The target was a cupin domain-containing protein from Actinomycetota, possibly a single domain of the full protein.

Target sequence: MTQLFVLGDEAEASDAPAVVLLDMPPGYVLFRHAHICHRFEVVVKGSMRAGDRTLGPGDVMEAKPGEWYGPHVAGPEGCTTAEVFGTLDGVFRVLAESDDGPREYDFRRGEVPPDYEPLL

Starting design, a 70-residue minibinder: MEIEIERNPDGTYDVDIDADEEDHAILATAVAMLLAALRLGSEKLRKEAKRFLEENGFDAFEELEREVRR

Modelled complex:
């Protein structure tokens, strides 16, 4: 399940910060990608394997604009994260691997990275 | 409330908050918002973190901001 919250009183501003609540079932693999904005992800419930680290409740991962991260693997109890994005535009615009190397995908245009597994 | 925040060289933060599961989720989210606000220099995000805490019934903003800035 994915929920999006735009922060602040300004409507529809592309530079408005946003929060995404992401609820990953046990063993879910969040593919390797990057966002065009600064992003912080906090584990609020469960756990997530990120490289050599296992992140538990309260732990945060920072990703700079264009900085690739993942894959992340939800632990045996699943993982709920809150993702704080510097801009609303950055939620939807991602860099991901394709057959022709890295490229940008925009979810608002219906573009879906090849390794993306949808969450309901 | 006891809260500890440690930034690691790999860009992760170890955050320890002594709270029950429901309160912990809200407080941890506020910590992430304040980390982002500090890193981005965003007064708007800082104010939204305060609003988020107040809406959820917490009088903890100043304590959390102090720990984030350490």
């Amino acid at each position: 399940m994915t929920q999006l919250f735009v922060l602040g009183d300004e409507a529809e501003a592309s530079d408005a910060p946003a929060v995404v609540l992401l609820d990953m079932p046990p063993g879910y693999v969040l593919f390797r990608h990057a966002h065009i904005c600064h992003r912080f992800e906090v584990v609020v419930k469960g756990s997530m394997r990120a490289g050599d680290r296992t992140l538990g409740p309260g732990d945060v991962m920072e990703a700079k604009p264009g900085e690739w991260y993942g894959p992340h693997v939800a632990g045996p109890e699943g993982c709920t994260t809150a993702e704080v994005f510097g801009t609303l535009d950055g939620v939807f615009r991602v860099l991901a691997e394709s057959d022709d190397g890295p490229r940008e995908y925009d979810f608002r245009r219906g573009e879906v990275p090849p390794d993306y597994e949808p969450l309901l | 409330m006891e809260i500890e925040i440690e930034r690691n060289p790999d860009g992760t933060y170890d955050v320890d908050i002594d709270a029950d599961e429901e309160d912990h989720a809200i407080l941890a989210t506020a910590v992430a918002m304040l980390l982002a606000a500090l890193r981005l220099g965003s007064e708007k995000l800082r104010k939204e973190a305060k609003r988020f805490l107040e809406e959820n019934g917490f009088d903890a903003f100043e304590e959390l901001e102090r720990e984030v800035r350490r």

The site lay across the target's β-strands and neighbouring loops, where Phe40, Val42, Val60 and Val84 formed a hydrophobic surface, with the charged Arg53 and Glu62 nearby. The binder met it mainly with its second strand and two helices. All structures and binding outcomes described here were predicted by computation, and none came from an experiment. Each step was compared with the baseline, the best design up to that point.

## Step 1: Positions 13 and 48

With glutamate in place of Tyr13 and tryptophan in place of Glu48, predicted binding was reduced. Tyr13 had rested on the target's Phe40 and Val60 and hydrogen-bonded to its Glu62, while Glu48 had met the target's Leu7 and Gly8. The variant could not be placed reliably. Trading an aromatic ring for a charge beside hydrophobic residues was a plausible cause, though neither substitution was tested alone.

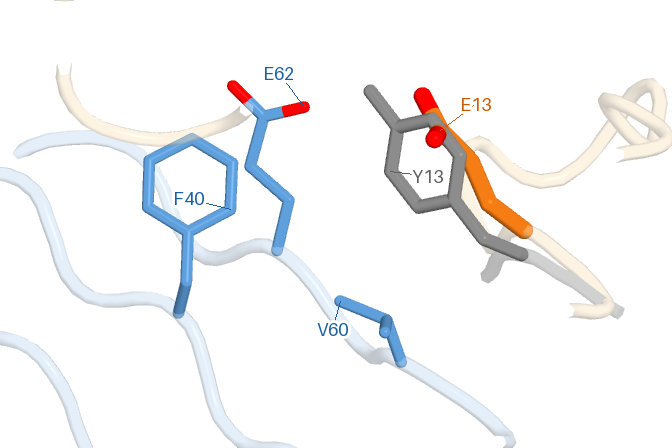
Glutamate (orange) in place of Tyr13 (gray), with target residues Phe40, Val60 and Glu62 in blue. These views use one predicted model apiece and draw its polar contacts as dashes; only those that persist from model to model count as bonds in the text.

## Step 2: Position 25

Isoleucine in place of Ala25 scored below the baseline. Alanine had only grazed the target's Val44, and isoleucine gave no dependable binding arrangement, perhaps for lack of room.

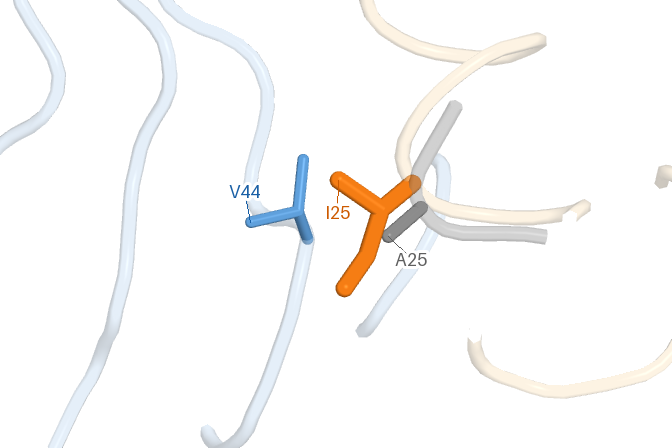
Isoleucine in place of Ala25, beside target Val44.

## Step 3: Position 45

Methionine in place of Leu45 left predicted binding essentially unchanged. It preserved leucine's contacts with the target's Pro17 and Val84 and also reached its Leu7. Either hydrophobic side chain seemed to suit this patch, and the baseline kept leucine.

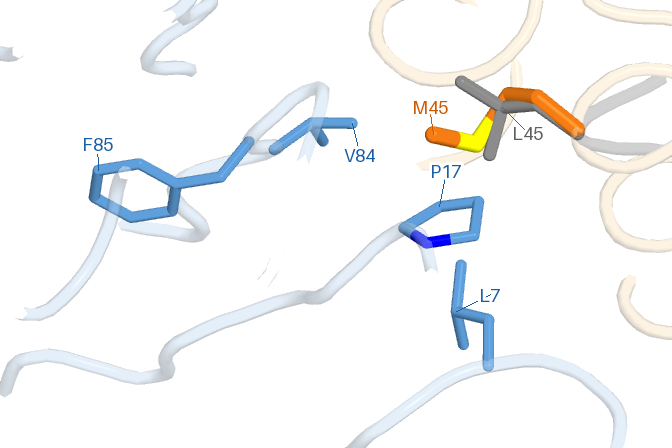
Methionine in place of Leu45, with target Leu7, Pro17, Val84 and Phe85.

## Step 4: Position 28

Glycine in place of Ala28 was predicted to diminish binding. Alanine had lightly touched the target's Val42 and Gly58, and without it the binder's placement became uncertain. Glycine offered no side chain for packing and may have loosened the first helix.

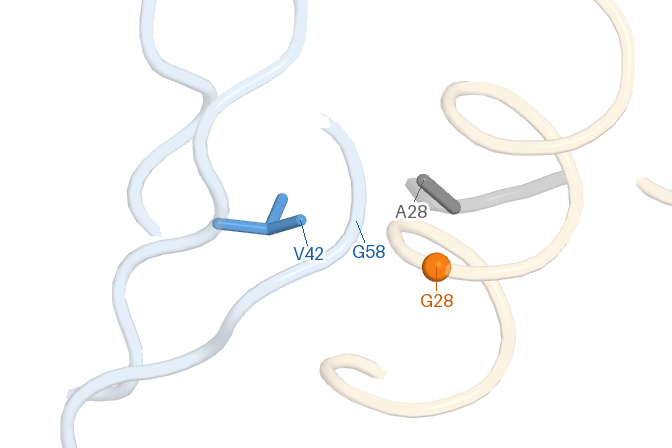
Glycine in place of Ala28, near target Val42 and Gly58.

## Step 5: Positions 8 and 39

Glutamate in place of Asn8, together with phenylalanine in place of Arg39, reduced predicted binding. Asn8 had scarcely reached the target's Arg53, whereas Arg39 had lain against the target's Phe40 and formed a salt bridge with its Glu62. No convincing complex emerged, possibly because phenylalanine could not supply that bridge, although either substitution could have been responsible.

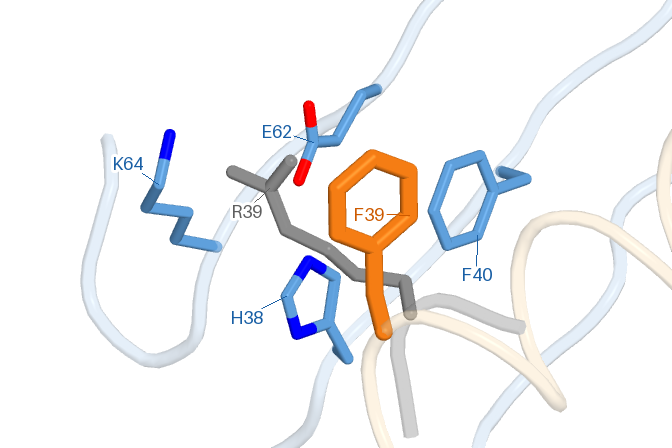
Phenylalanine in place of Arg39, with target His38, Phe40, Glu62 and Lys64.

## Step 6: Position 24

The design with tyrosine in place of His24 scored below the baseline. Histidine had sat against the target's Pro57. The larger ring may have fitted poorly, but the modelled complex was too uncertain to show why.

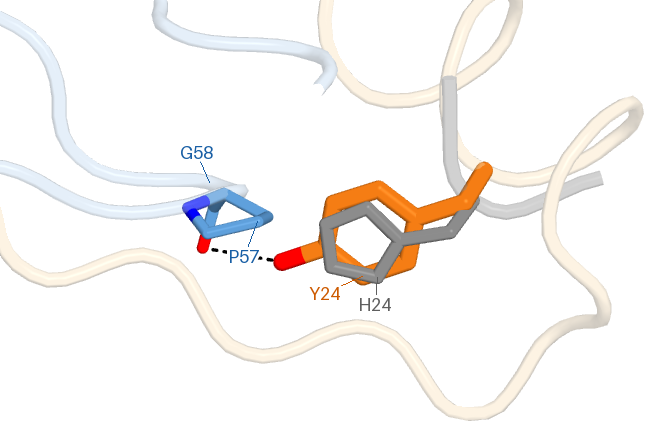
Tyrosine in place of His24, beside target Pro57 and Gly58.

## Step 7: Positions 28 and 33

Valine in place of Ala28 and tyrosine in place of Met33 were predicted to boost binding greatly. Both positions in the first helix went from glancing contact to real packing, valine against the target's Val42 and Gly58, and tyrosine against its Val19 and Val84. The binder's Val15 also gained a hydrogen bond to the backbone of target Gly58, and binder Leu45 reached target Leu7.

Fuller coverage of the hydrophobic surface probably explained the gain, though the credit could not be divided. Both substitutions entered the baseline.

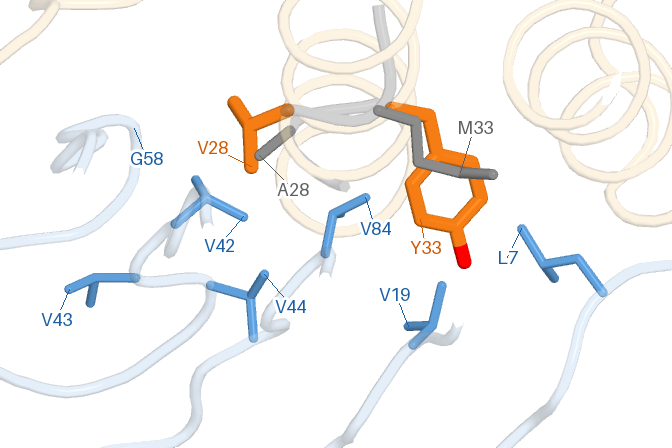
Valine in place of Ala28 and tyrosine in place of Met33, with target residues including Val19, Val42, Gly58 and Val84.

## Step 8: Positions 10 and 28

With glutamate in place of Asp10 and phenylalanine in place of Val28, predicted binding was sharply reduced. Glutamate maintained the loop's salt bridge to target Arg53. Phenylalanine kept target Gly58 but exchanged Val42 for Val44 and Pro57. The binder's His24 lost target Pro57, while its Ala25 and Thr29 gained contacts, suggesting that the bulky ring had shifted the helix.

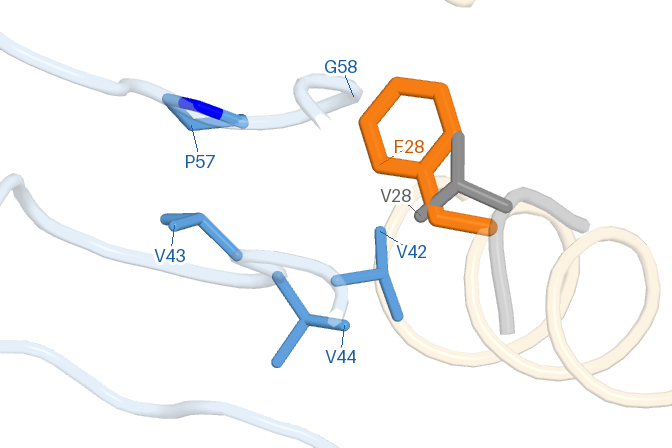
Phenylalanine in place of Val28, with target Val42, Val44, Pro57 and Gly58.

## Step 9: Position 28

Leucine in place of Val28 scored far below the baseline. It retained the target's Val42 and Gly58 and added its Val44 and Pro57, and binder Thr29 settled against target Ala82. However, the backbone hydrogen bond between binder Gly11 and target Glu62 disappeared. A side chain larger than valine apparently gained local contacts at the expense of the wider fit.

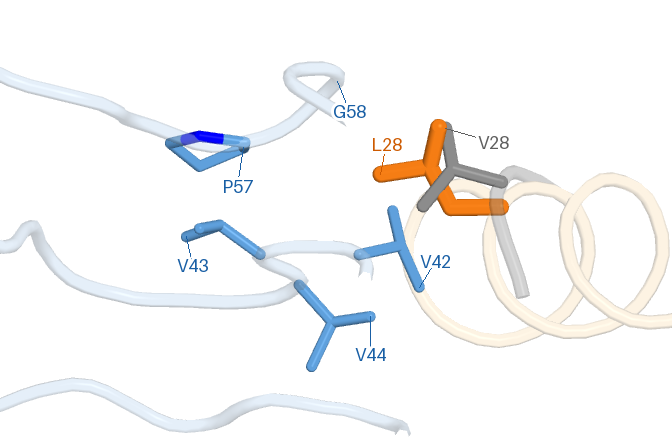
Leucine in place of Val28, with target Val42, Val44, Pro57 and Gly58.

## Step 10: Positions 12 and 48

Asparagine in place of Thr12 and aspartate in place of Glu48 were predicted to diminish binding substantially. On the second strand, asparagine stayed against target Met61 and bonded to the backbone of target Glu62, but gave up threonine's hydrogen bond and packing with target Arg53. The shorter aspartate hardly reached target Leu7. Binder Gly11 also lost its backbone bond, and binder Leu45 its contact with Leu7, so either substitution could have mattered.

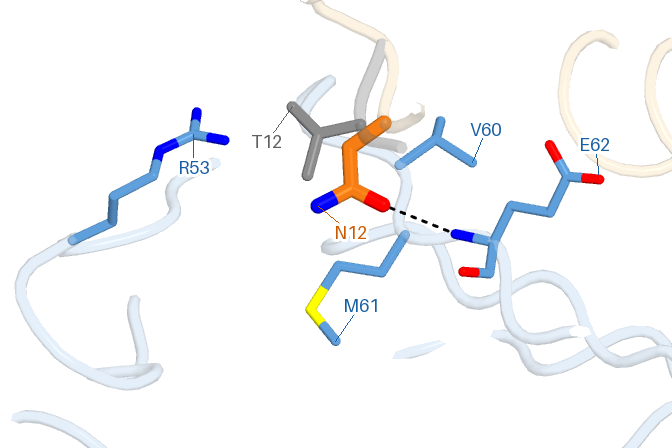
Asparagine in place of Thr12, with target Arg53, Val60, Met61 and Glu62.

## Step 11: Position 36

Phenylalanine in place of Ala36 greatly reduced predicted binding. Alanine's methyl group had nestled against the target's Phe40 and Val84. The variant had no trustworthy placement, probably because the helix ran too close to the target to admit a ring.

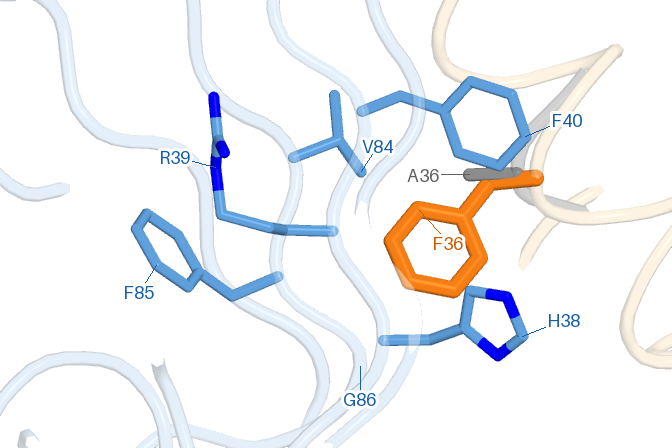
Phenylalanine in place of Ala36, with target residues including His38, Phe40 and Val84.

## Step 12: Position 29

With leucine in place of Thr29, the design scored far below the baseline. Threonine had brushed the target's Val42, Val44 and Ala82. Leucine matched their hydrophobic character yet yielded no reliable complex, which suggested a problem of shape.

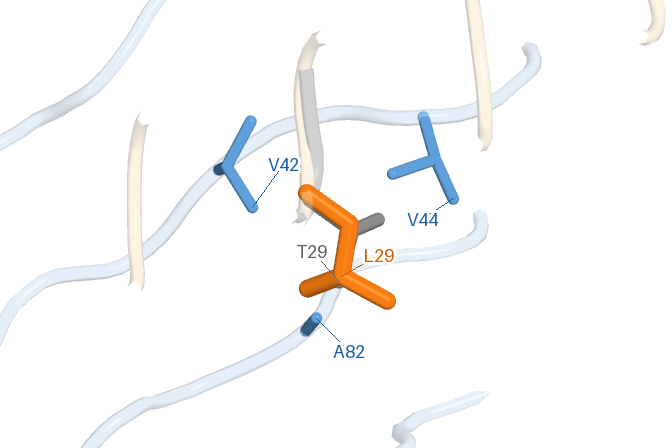
Leucine in place of Thr29, near target Val42, Val44 and Ala82.

## Step 13: Position 44

Threonine in place of Lys44 improved predicted binding. Lysine, in the second helix, had touched target Pro17, but its initial salt bridge to target Glu10 was already absent from the baseline. Threonine lay against both Pro17 and Leu7 of the target, although binder Leu45 lost Leu7. A compact side chain with a methyl group seemed to suit these nonpolar loop residues, and it was carried forward.

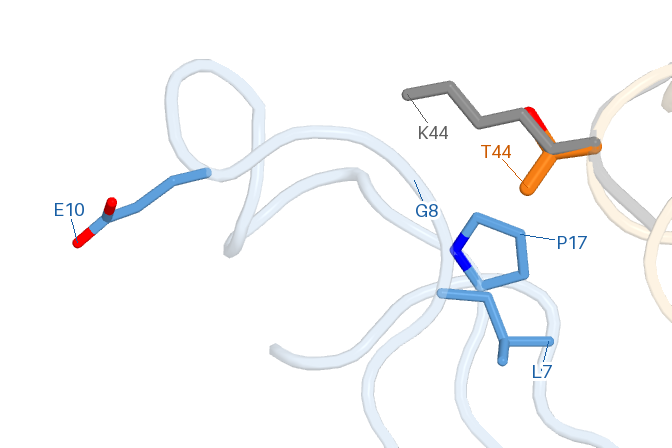
Threonine in place of Lys44, with target Leu7, Gly8, Glu10 and Pro17.

## Step 14: Positions 13 and 44

Phenylalanine in place of Tyr13, combined with serine in place of Thr44, was predicted to diminish binding markedly. Phenylalanine held its packing and backbone bond with target Val60, but lost target Phe40 and, lacking a hydroxyl, the hydrogen bond to target Glu62. Serine, without threonine's methyl group, made no lasting contact, though binder Leu45 regained target Leu7. Either missing group could have explained the decline.

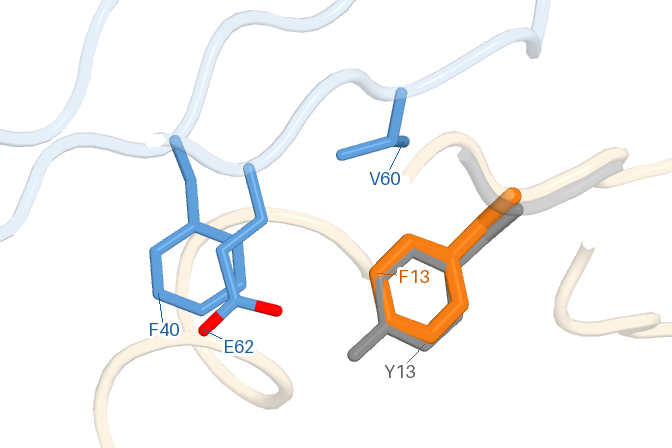
Phenylalanine in place of Tyr13, with target Phe40, Val60 and Glu62.

## Step 15: Position 36

Asparagine in place of Ala36 scored far below the baseline. Where alanine had fitted against the target's Phe40 and Val84, the amide left the binder without a credible placement. As with phenylalanine, size was the likely obstacle, perhaps compounded here by burial of a polar group.

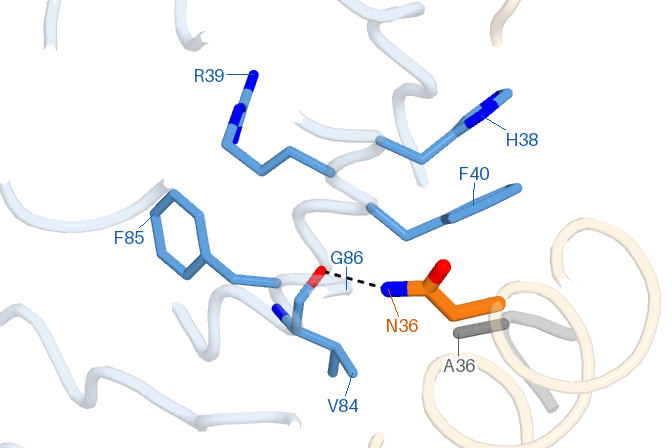
Asparagine in place of Ala36, with target residues including His38, Phe40 and Val84.

## Step 16: Position 29

With isoleucine in place of Thr29, predicted binding was improved. Threonine's faint contacts with the target's Val44 and Ala82 became firm packing. Isoleucine shared threonine's branching at the β-carbon, which may have let it add hydrophobic surface where leucine, branched one carbon farther out, did not fit. It joined the baseline.

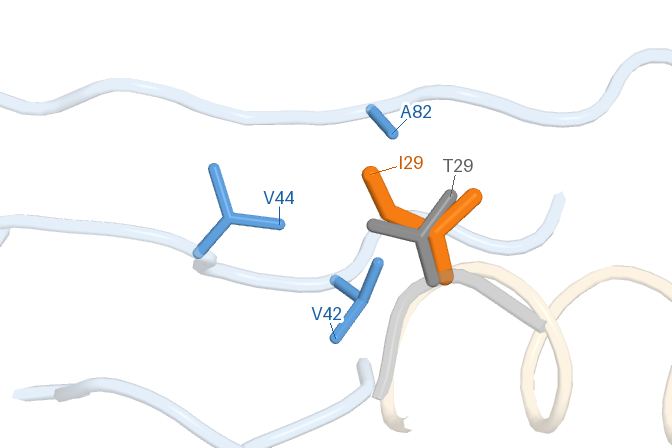
Isoleucine in place of Thr29, near target Val42, Val44 and Ala82.

## Step 17: Positions 21 and 35

Aspartate in place of Glu21 and glutamine in place of Leu35 strongly reduced predicted binding. Aspartate lost only a marginal contact with target Lys45, while glutamine kept the target's Phe40 but lost its Val60. The second strand suffered too, as binder Tyr13 left Phe40 and binder Val15 lost its backbone bond to target Gly58. A polar group in this hydrophobic cluster was the likelier cause, though it was not isolated.

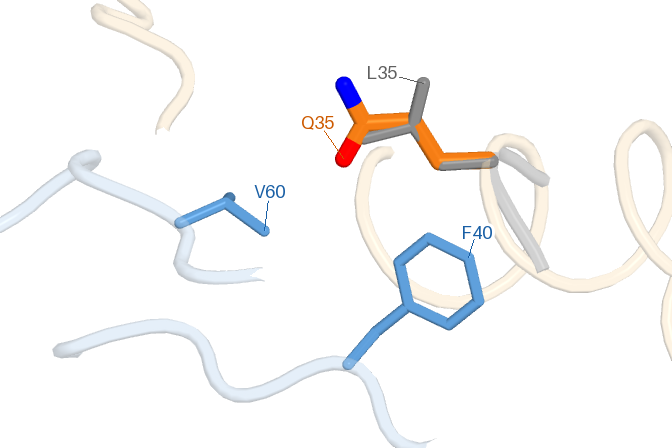
Glutamine in place of Leu35, beside target Phe40 and Val60.

## Step 18: Positions 42 and 45

The design with leucine in place of Ser42 and glutamate in place of Leu45 scored far below the baseline. Ser42, in a loop, had skimmed target Pro17, and Leu45 had covered both that proline and target Val84. No dependable arrangement was found. A charge on this nonpolar patch was probably unfavorable, but the loop substitution may have contributed.

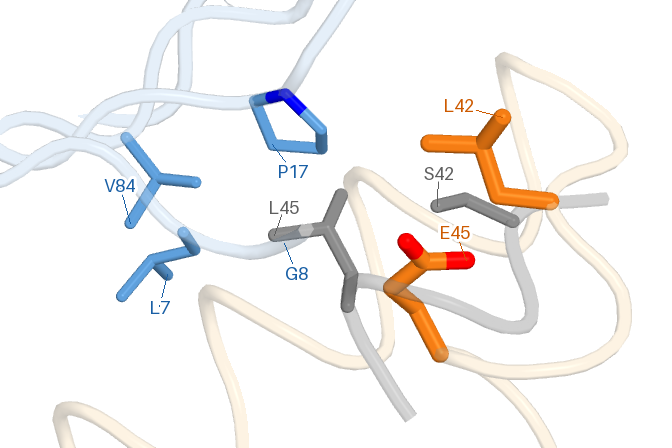
Glutamate in place of Leu45 and leucine in place of Ser42, with target Leu7, Gly8, Pro17 and Val84.

## What the predictions favored

The best design came from step 16 and scored far above the start in predicted binding. It carried valine in place of Ala28, isoleucine in place of Thr29, tyrosine in place of Met33 and threonine in place of Lys44.

Final sequence: MEIEIERNPDGTYDVDIDADEEDHAILVIAVAYLLAALRLGSETLRKEAKRFLEENGFDAFEELEREVRR

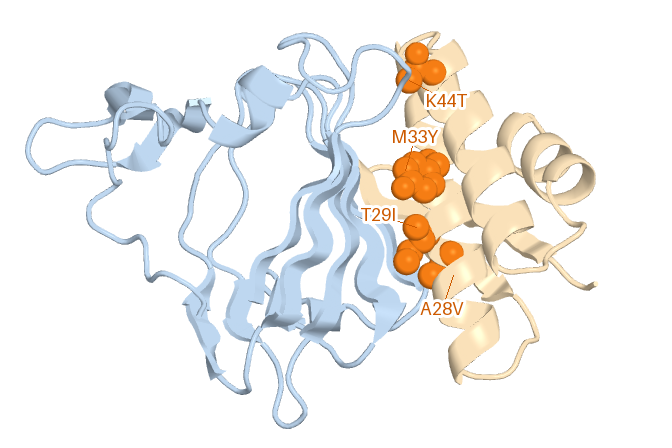
The whole final complex, with the target pale blue, the binder pale orange and the side chains that differ from the start as orange spheres.

The final interface was modelled with confidence. It paired the backbone of binder Gly11, Tyr13 and Val15 with target Glu62, Val60 and Gly58. Around that pairing, binder Asp10, Thr12 and Asp14 engaged target Arg53, while binder Tyr13 and Arg39 engaged target Glu62 and covered its neighbour Phe40.

Along the binder's first helix, the predictions favored histidine at 24, alanine at 25 and 36, β-branched hydrophobic residues at 28 and 29, tyrosine at 33 and leucine at 35. In the second helix they favored threonine at 44 and leucine or methionine at 45. The preferences at 12, 13, 33, 35 and 39 rested only on paired substitutions and were less certain.

The predictions argued against glycine or anything larger than valine at 28, leucine at 29, added bulk at 25 or 36 and, more tentatively, polar side chains at 35 or 45. Above all, they favored closely fitted hydrophobic packing that left the strand pairing intact.